The target is a VOC domain-containing protein from the fungal family Dacrymycetaceae. Its binding site combines strand residues with loops that offer histidines, a tyrosine and a stretch rich in isoleucine and proline.

Target sequence: MSTPAVASPIPPLSGLHHIKLPVSSLSHSLVFYTQILGFTHIPAYDHYDPSGKLYAHILRLSANAAHPAEHKIPITHEDILLELRLAPETAPLLGENHVDILTLSAPSSTAITAWSEWLTQHSVPNSGTLRGLVGELVVCEDPDGLRVRVYSTEMPDGGMDPQLVSKDEKWLD

Starting design, a 69-residue minibinder: GLTREEIFFNVQLIFEFADDPPVPPPDARLRPSFDLLLKEFDDPDDIATAREIFAVLLEAYRPRRAARQ

Structure prediction before any mutation:
């Protein structure tokens, strides 16, 4: 019994299964995440309580996102699954506290410009294009005020120069 | 067509999300969910495989569900 304990290896993970996101309105958030951000709703995975009341949606963002709206089964472990879960007492706290935990990837600086214009066109509160140290981004708000970022690591003109990094007290706090 | 493993992964998600705390759905919800999932399949052989997998998973789910009541 006297052998020293050997540190156990960290148990394995297979990847990201899904993320649960509290929302105050399933319908408003469904429109935002599908029609604005391009997730696909999978009605087969809707959540119902014992009385039959809908309380969550499962959305998919495909890893092979050349045309995300056209993806069919199968879902793979490379896909992002997002659960929109009705939580009206919790969801407003996301906006009140400027919660900023979801960053989506875009392939280029041109795509970031297109995202900035798209969000403005659809009246989504957003930062416009911002320059980071190694790329560009736009920050926006979902219907509950949760911050969502779209980010590209394509190096913009001027390279990695801290003096070119955007300063924005509202969106980059 | 799809491999059996790919079909299994997508069918079993119905049961995994049905058993997600804190409020599991009633058993009657599983069949409509599967009918919706089947609409995403084009190949008749894939559909037949999906039906076989659903039947197996449904049977395993029911004894576990009954024991919790």

The binder met the site with its first two helices and nearby loops. All structures here were computed, and every effect on binding comes from a calculated interface score rather than an experiment. Each trial was built on, and compared with, the best design so far, called the working design.

Trial 1 combined L2M and L36R. The binder's L2, in the opening loop, rested on the target's P74, while L36 in helix 2 lay against the target's P43 and A44. The variant was predicted to bind worse, and could not be docked reliably. A charged arginine may suit that small nonpolar patch poorly, though L2M could have contributed.

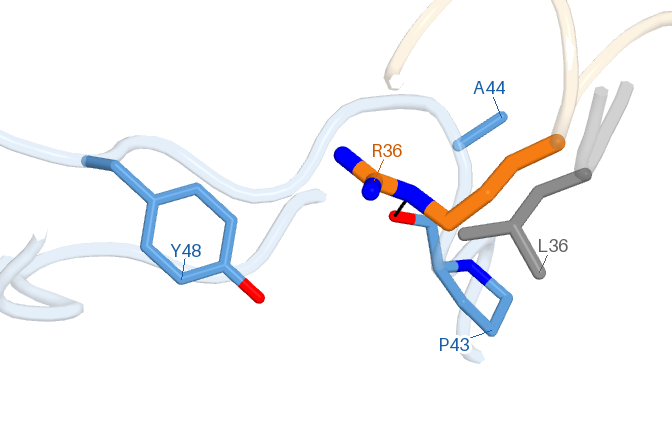
L36R near the target's P43, A44 and Y48, with the old side chain gray, the new one orange and target residues blue. Dashes in these pictures mark polar contacts in a single prediction; only those that persist from model to model count as bonds in the text.

Trial 2 made N10Q and L13A in helix 1. N10 nestled against the target's I73, P74 and I75 and hydrogen-bonded to the I75 backbone, while L13 touched the target's Y45. This design was inferior by the score, with an uncertain placement. Glutamine may overreach a hydrogen bond that fits asparagine, and alanine offers much less surface than leucine.

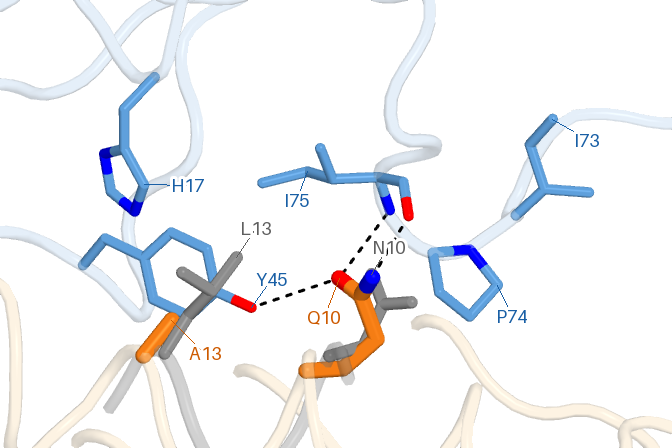
N10Q and L13A with the target's H17, Y45, I73, P74 and I75.

Trial 3 paired E6D with D20N, also in helix 1. E6 touched the target's P74, and D20 formed salt bridges with the target's K20 and R85, close to its acidic E83. Predicted binding was about the same, so neither mutation was kept. D6 still reached P74, and N20 hydrogen-bonded to the target's Y55. Losing the salt bridges may have been offset by that bond and by less repulsion from E83.

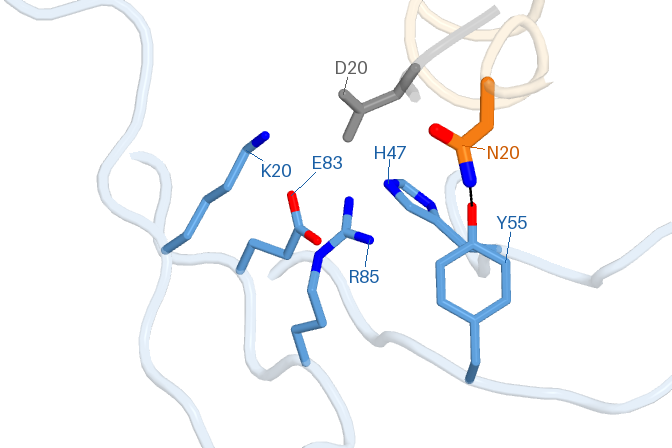
D20N among the target's K20, H47, Y55, E83 and R85.

Trial 4 introduced E16D, P26D and R29Q. In helix 1, E16 touched and hydrogen-bonded to the target's H17. P26, in the loop between the helices, sat on the target's P50, and R29 in helix 2 on its Y48. The result was superior by the score and became the working design. D16 kept the hydrogen bond, D26 had no lasting contact, and Q29 only grazed the target's D49. The binder's L13 now also reached the target's I75. Perhaps the shorter acid let helix 1 settle better, but the contacts give no clear explanation.

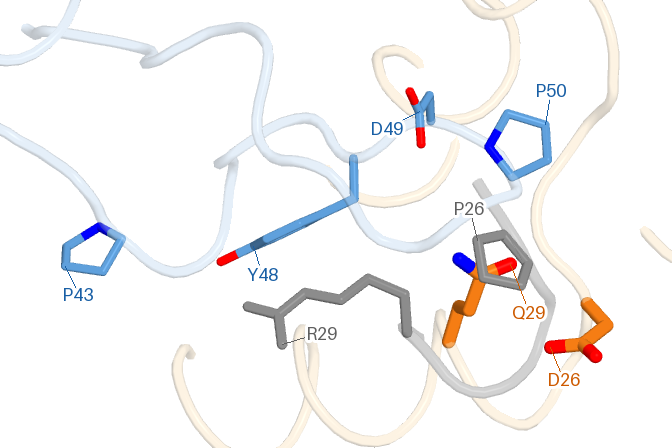
R29Q and P26D beside the target's P43, Y48, D49 and P50.

Trial 5 tried E6M and P21M. By now E6 only skimmed the target's P74, and P21, just past helix 1, hardly reached the target's Y55. This design was predicted to bind far better, and both mutations were carried forward. M6 settled onto P74 and M21 onto the target's H47, although the binder's D20 lost its salt bridge to the target's R85. Flexible, nonpolar methionine can mold itself against a ring, so both positions probably gained useful packing. Their separate shares are unknown.

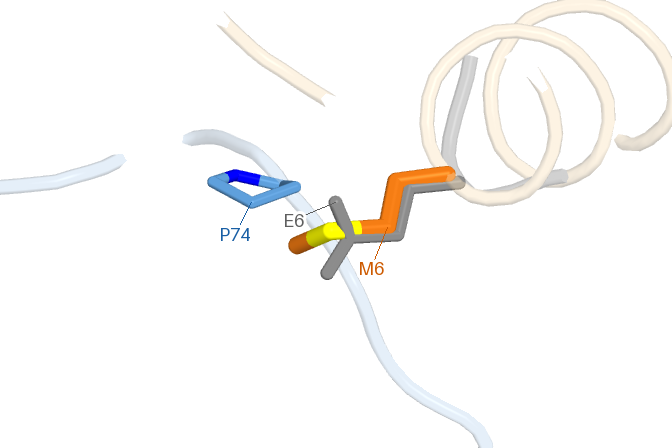
E6M next to the target's P74.

Trial 6 combined D20E and F41E. D20 was paired with the target's K20, and F41, in the loop after helix 2, leaned on the target's I73. The score hardly moved, and the working design stayed. E20 kept the salt bridge and added a hydrogen bond to the target's H18, while E41 and its neighbor E40 lost hold of the target. Either gains and losses canceled, or these contacts mattered little.

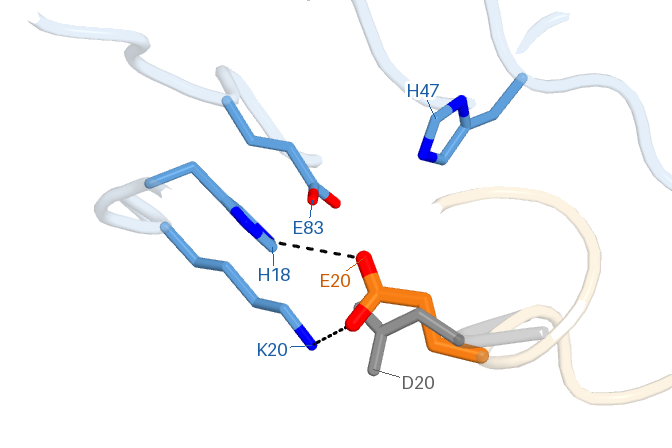
D20E with the target's H18, K20, H47 and E83.

Trial 7 made S33T and L36H in helix 2. S33 hydrogen-bonded to the backbone of the target's A44, and L36 covered the target's P43 and A44. Predicted binding was far worse, and no dependable binding mode emerged. Threonine's extra methyl group could crowd the backbone contact, and histidine is a more polar, rigid partner for this patch than leucine.

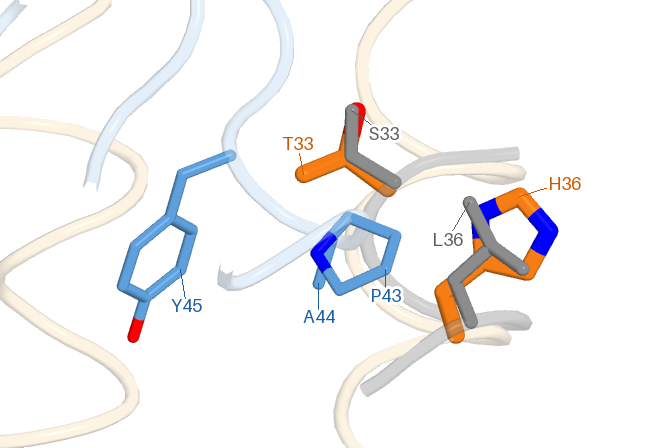
L36H and S33T by the target's P43, A44 and Y45.

Trial 8 brought in F9Y, Q29I and L37F. F9, in helix 1, lay across the target's I75, T76 and H77. Q29 brushed the target's D49 and P50, and L37 in helix 2 touched its A44. By the score, the variant was inferior. Y9 lost T76, I29 remained marginal, and F37 contacted the target's I73 instead of A44. The binder's S33 also lost its hydrogen bond, so the bulkier side chains may have nudged helix 2 out of position.

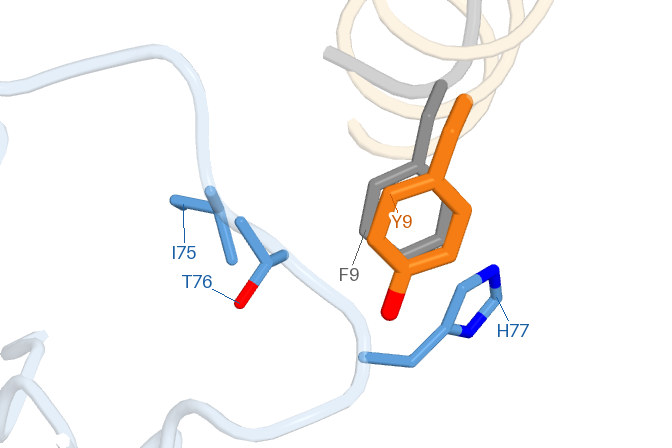
F9Y against the target's I75, T76 and H77.

Trial 9 tested F9M, L36M and E40R. F9 and L36 held their usual patches, and E40, at the end of helix 2, rested against the target's K72 and I73. This combination was predicted to bind worse. Both methionines kept their predecessors' partners. R40 touched the target's I42 and K72 and hydrogen-bonded to the I73 backbone, but came close to the target's positive R60. Repulsion is one possible cause, and looser packing by the methionines is another.

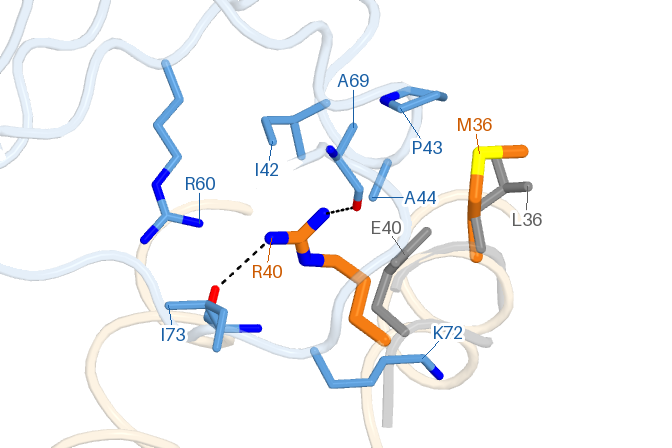
E40R and L36M with the target's I42, P43, A44, R60, A69, K72 and I73.

Trial 10 joined F9S, F17I and F41L. While F9 covered the target's I75 to H77 and F41 its I73, F17 in helix 1 sat among the target's H17, H18, Y45, H47 and I58. The design proved far inferior by the score, and its position on the target was unresolved. It had probably shed too much packing surface, since neither tiny serine nor branched isoleucine reproduces a broad, flat ring.

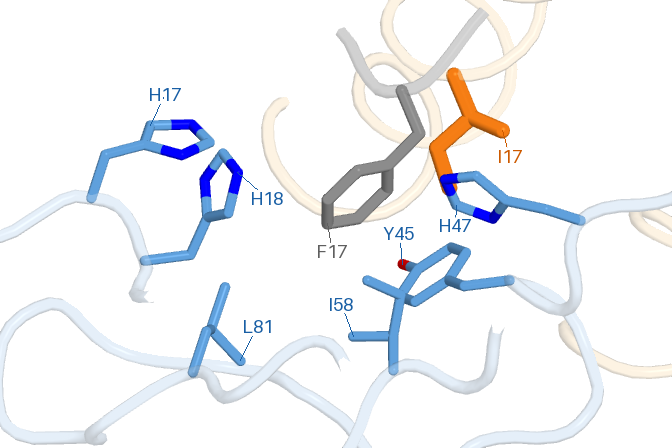
F17I amid the target's H17, H18, Y45, H47, I58 and L81.

Trial 11 made F9P, L13V and F41Y. F9 and F41 lay on the target's I73 to H77 loop, and L13 now spanned the target's Y45, I75 and L81. The prediction was for far worse binding. P9 and Y41 had no stable contacts, and V13 reached only Y45. Valine seems too short to span those residues, and proline, which lacks a backbone NH, may also have distorted helix 1.

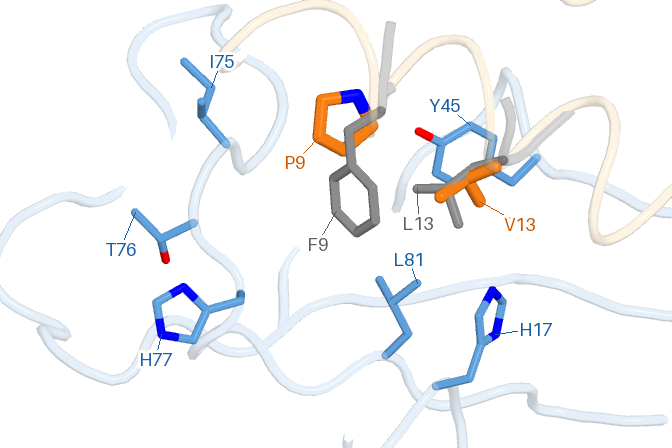
L13V and F9P with the target's H17, Y45, I75, T76, H77 and L81.

Trial 12 combined F9Q, N10V and F41L. All three original residues touched that same target loop, with N10 hydrogen-bonded to the backbone of its I75. The score rated this variant inferior. Q9 only grazed the target's I75 and H77, while L41 held on to its I73. V10 kept a hydrogen bond from its own backbone to the target's Y45, but lost P74 and the bond to I75, which valine's side chain cannot make. A weaker grip on the loop is the likely cost.

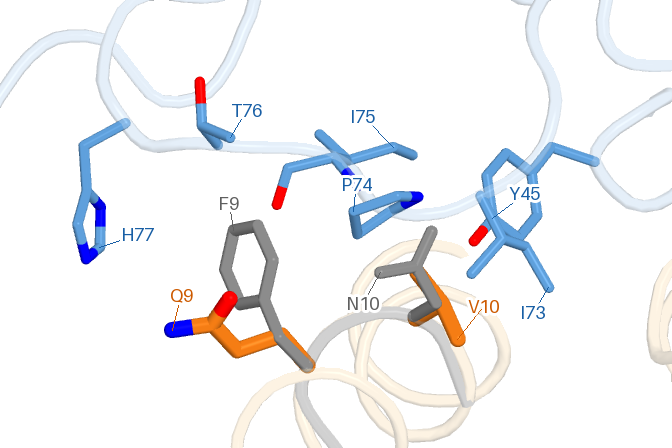
N10V and F9Q near the target's Y45 and I73 to H77.

Trial 13 introduced F9M, L13M and P22F. F9 and L13 shared the target's I75, and P22, in the connecting loop, lightly touched the target's Y55 and R85. This design was predicted to bind far worse. M9 kept the same partners, but M13 traded the target's I75 and L81 for its H17 and I58. F22 found no regular partner, and the binder's M6 came off the target's P74. Helix 1 may have shifted, or the binder's loop may have needed proline's stiffness.

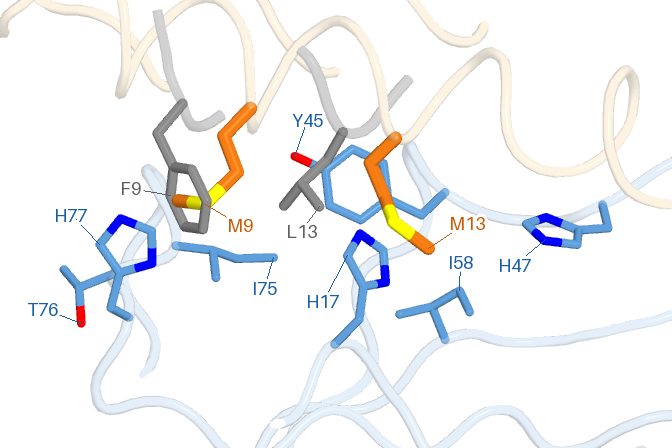
L13M and F9M with the target's H17, Y45, H47, I58 and I75 to H77.

Trial 14 paired D20L with E40Y, replacing the acid that bridged to the target's K20 and the one beside its K72 and I73. Predicted binding came out worse. L20 only skimmed the target's H18, and Y40 lay on its I42 and K72, while the binder's F41 lost the target's I73. Unlike the polar residues tried at position 20, leucine has no way to bond with the charged and polar groups nearby, which may explain part of the decline.

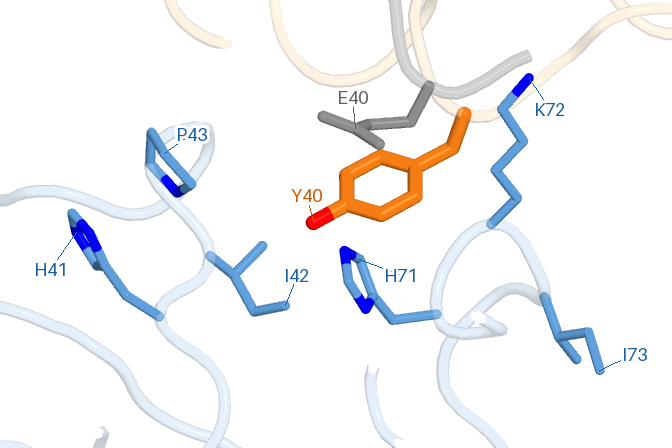
E40Y near the target's H41, I42, P43, H71, K72 and I73.

Trial 15 made L2Y and F34L. L2 rested on the target's P74, whereas F34 in helix 2 had no consistent target contact. The variant was about level by the score and was not adopted. Y2 also lay on P74 and L34 stayed out of the interface, suggesting some freedom at both positions.

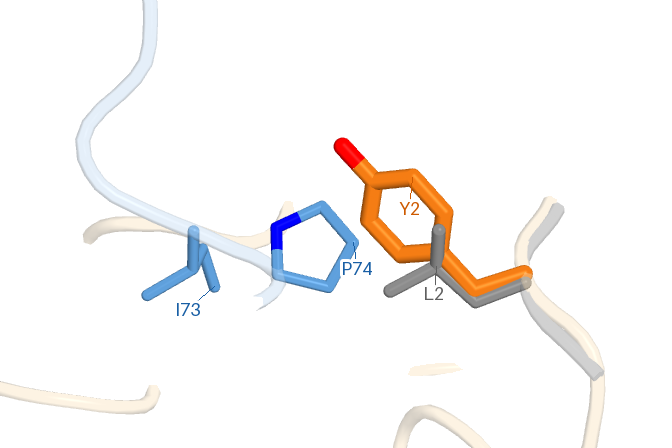
L2Y beside the target's I73 and P74.

Trial 16 restored two starting residues with D16E and Q29R. D16 touched and hydrogen-bonded to the target's H17, and Q29 brushed its D49 and P50. This version was far inferior by the score. E16 kept the hydrogen bond but not the packing, R29 made only glancing contacts, and the binder's L13 lost the target's L81. These shifts seem small for such a drop, but the result implies that at least one of D16 and Q29 mattered.

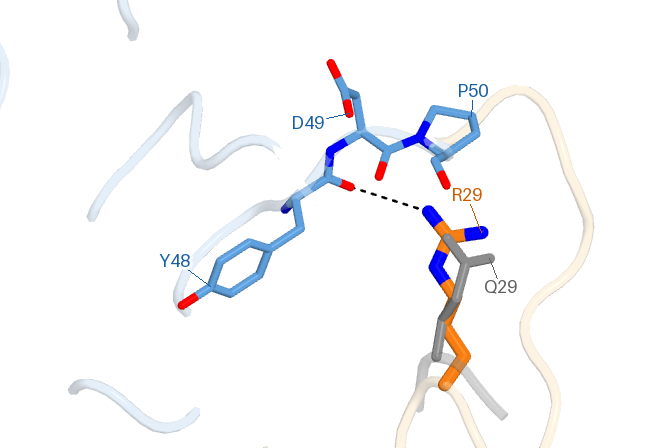
Q29R next to the target's Y48, D49 and P50.

Trial 17 tried I14S and P22D. I14 in helix 1 pressed against the target's Y45, and P22 lay at the fringe, near its Y55 and R85. The pair was predicted to bind far worse. S14 scarcely reached Y45, and D22 had no persistent contact. The binder's D20 regained the target's R85, but V23, S33 and L36 each lost a contact. Less cover on the tyrosine, a floppier loop, or both may have unsettled the binder.

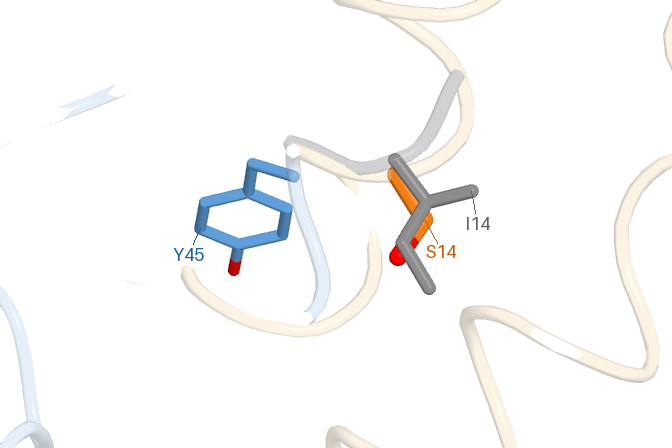
I14S beside the target's Y45.

Trial 18 combined M6E and D16T, changing the residues that sat on the target's P74 and H17. By the score it was far inferior. E6 no longer held P74, and T16 only grazed H17. The binder's L13 lost the target's I75 and L81, and F17 lost the target's H17. The losses ran along helix 1, as though positions 6 and 16 helped to seat the residues between and beside them.

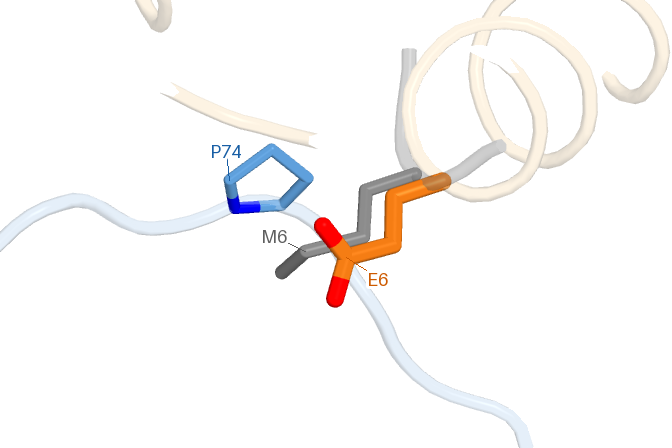
M6E near the target's P74.

The best design overall was the one from trial 5. It carried E6M, E16D, P21M, P26D and R29Q, had a confidently modelled interface, and was predicted to bind far better than the start.

Final design: GLTREMIFFNVQLIFDFADDMPVPPDDAQLRPSFDLLLKEFDDPDDIATAREIFAVLLEAYRPRRAARQ

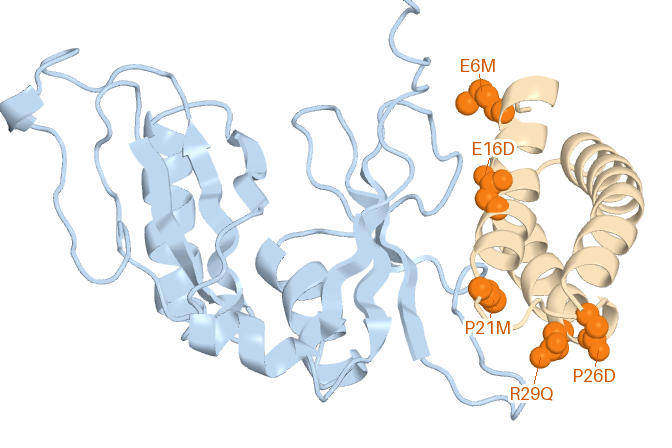
The whole final complex, with the target pale blue, the binder pale orange and side chains that differ from the start as orange spheres.

Because mutations always came in groups, the lessons for single positions are inferences. The predictions favor a largely nonpolar face on helix 1: phenylalanine at 9 on the target's I75 to H77, leucine at 13 spanning its Y45, I75 and L81, isoleucine at 14 on Y45, and phenylalanine at 17 among its histidines. Methionines at 6 and 21 extend that packing to the target's P74 and H47, and leucine at 36 suits its P43 and A44.

The favored polar contacts use short side chains: the binder's N10 and S33 to the target's backbone, and D16 to its H17. Position 20 appears to accept several polar residues, and positions 2, 34 and 41 show some latitude. The predictions argue against shrinking the nonpolar residues of helix 1, putting proline in that helix, replacing the binder's P22, placing a charged or polar residue at 36, or bringing a positive charge at 40 near the target's R60.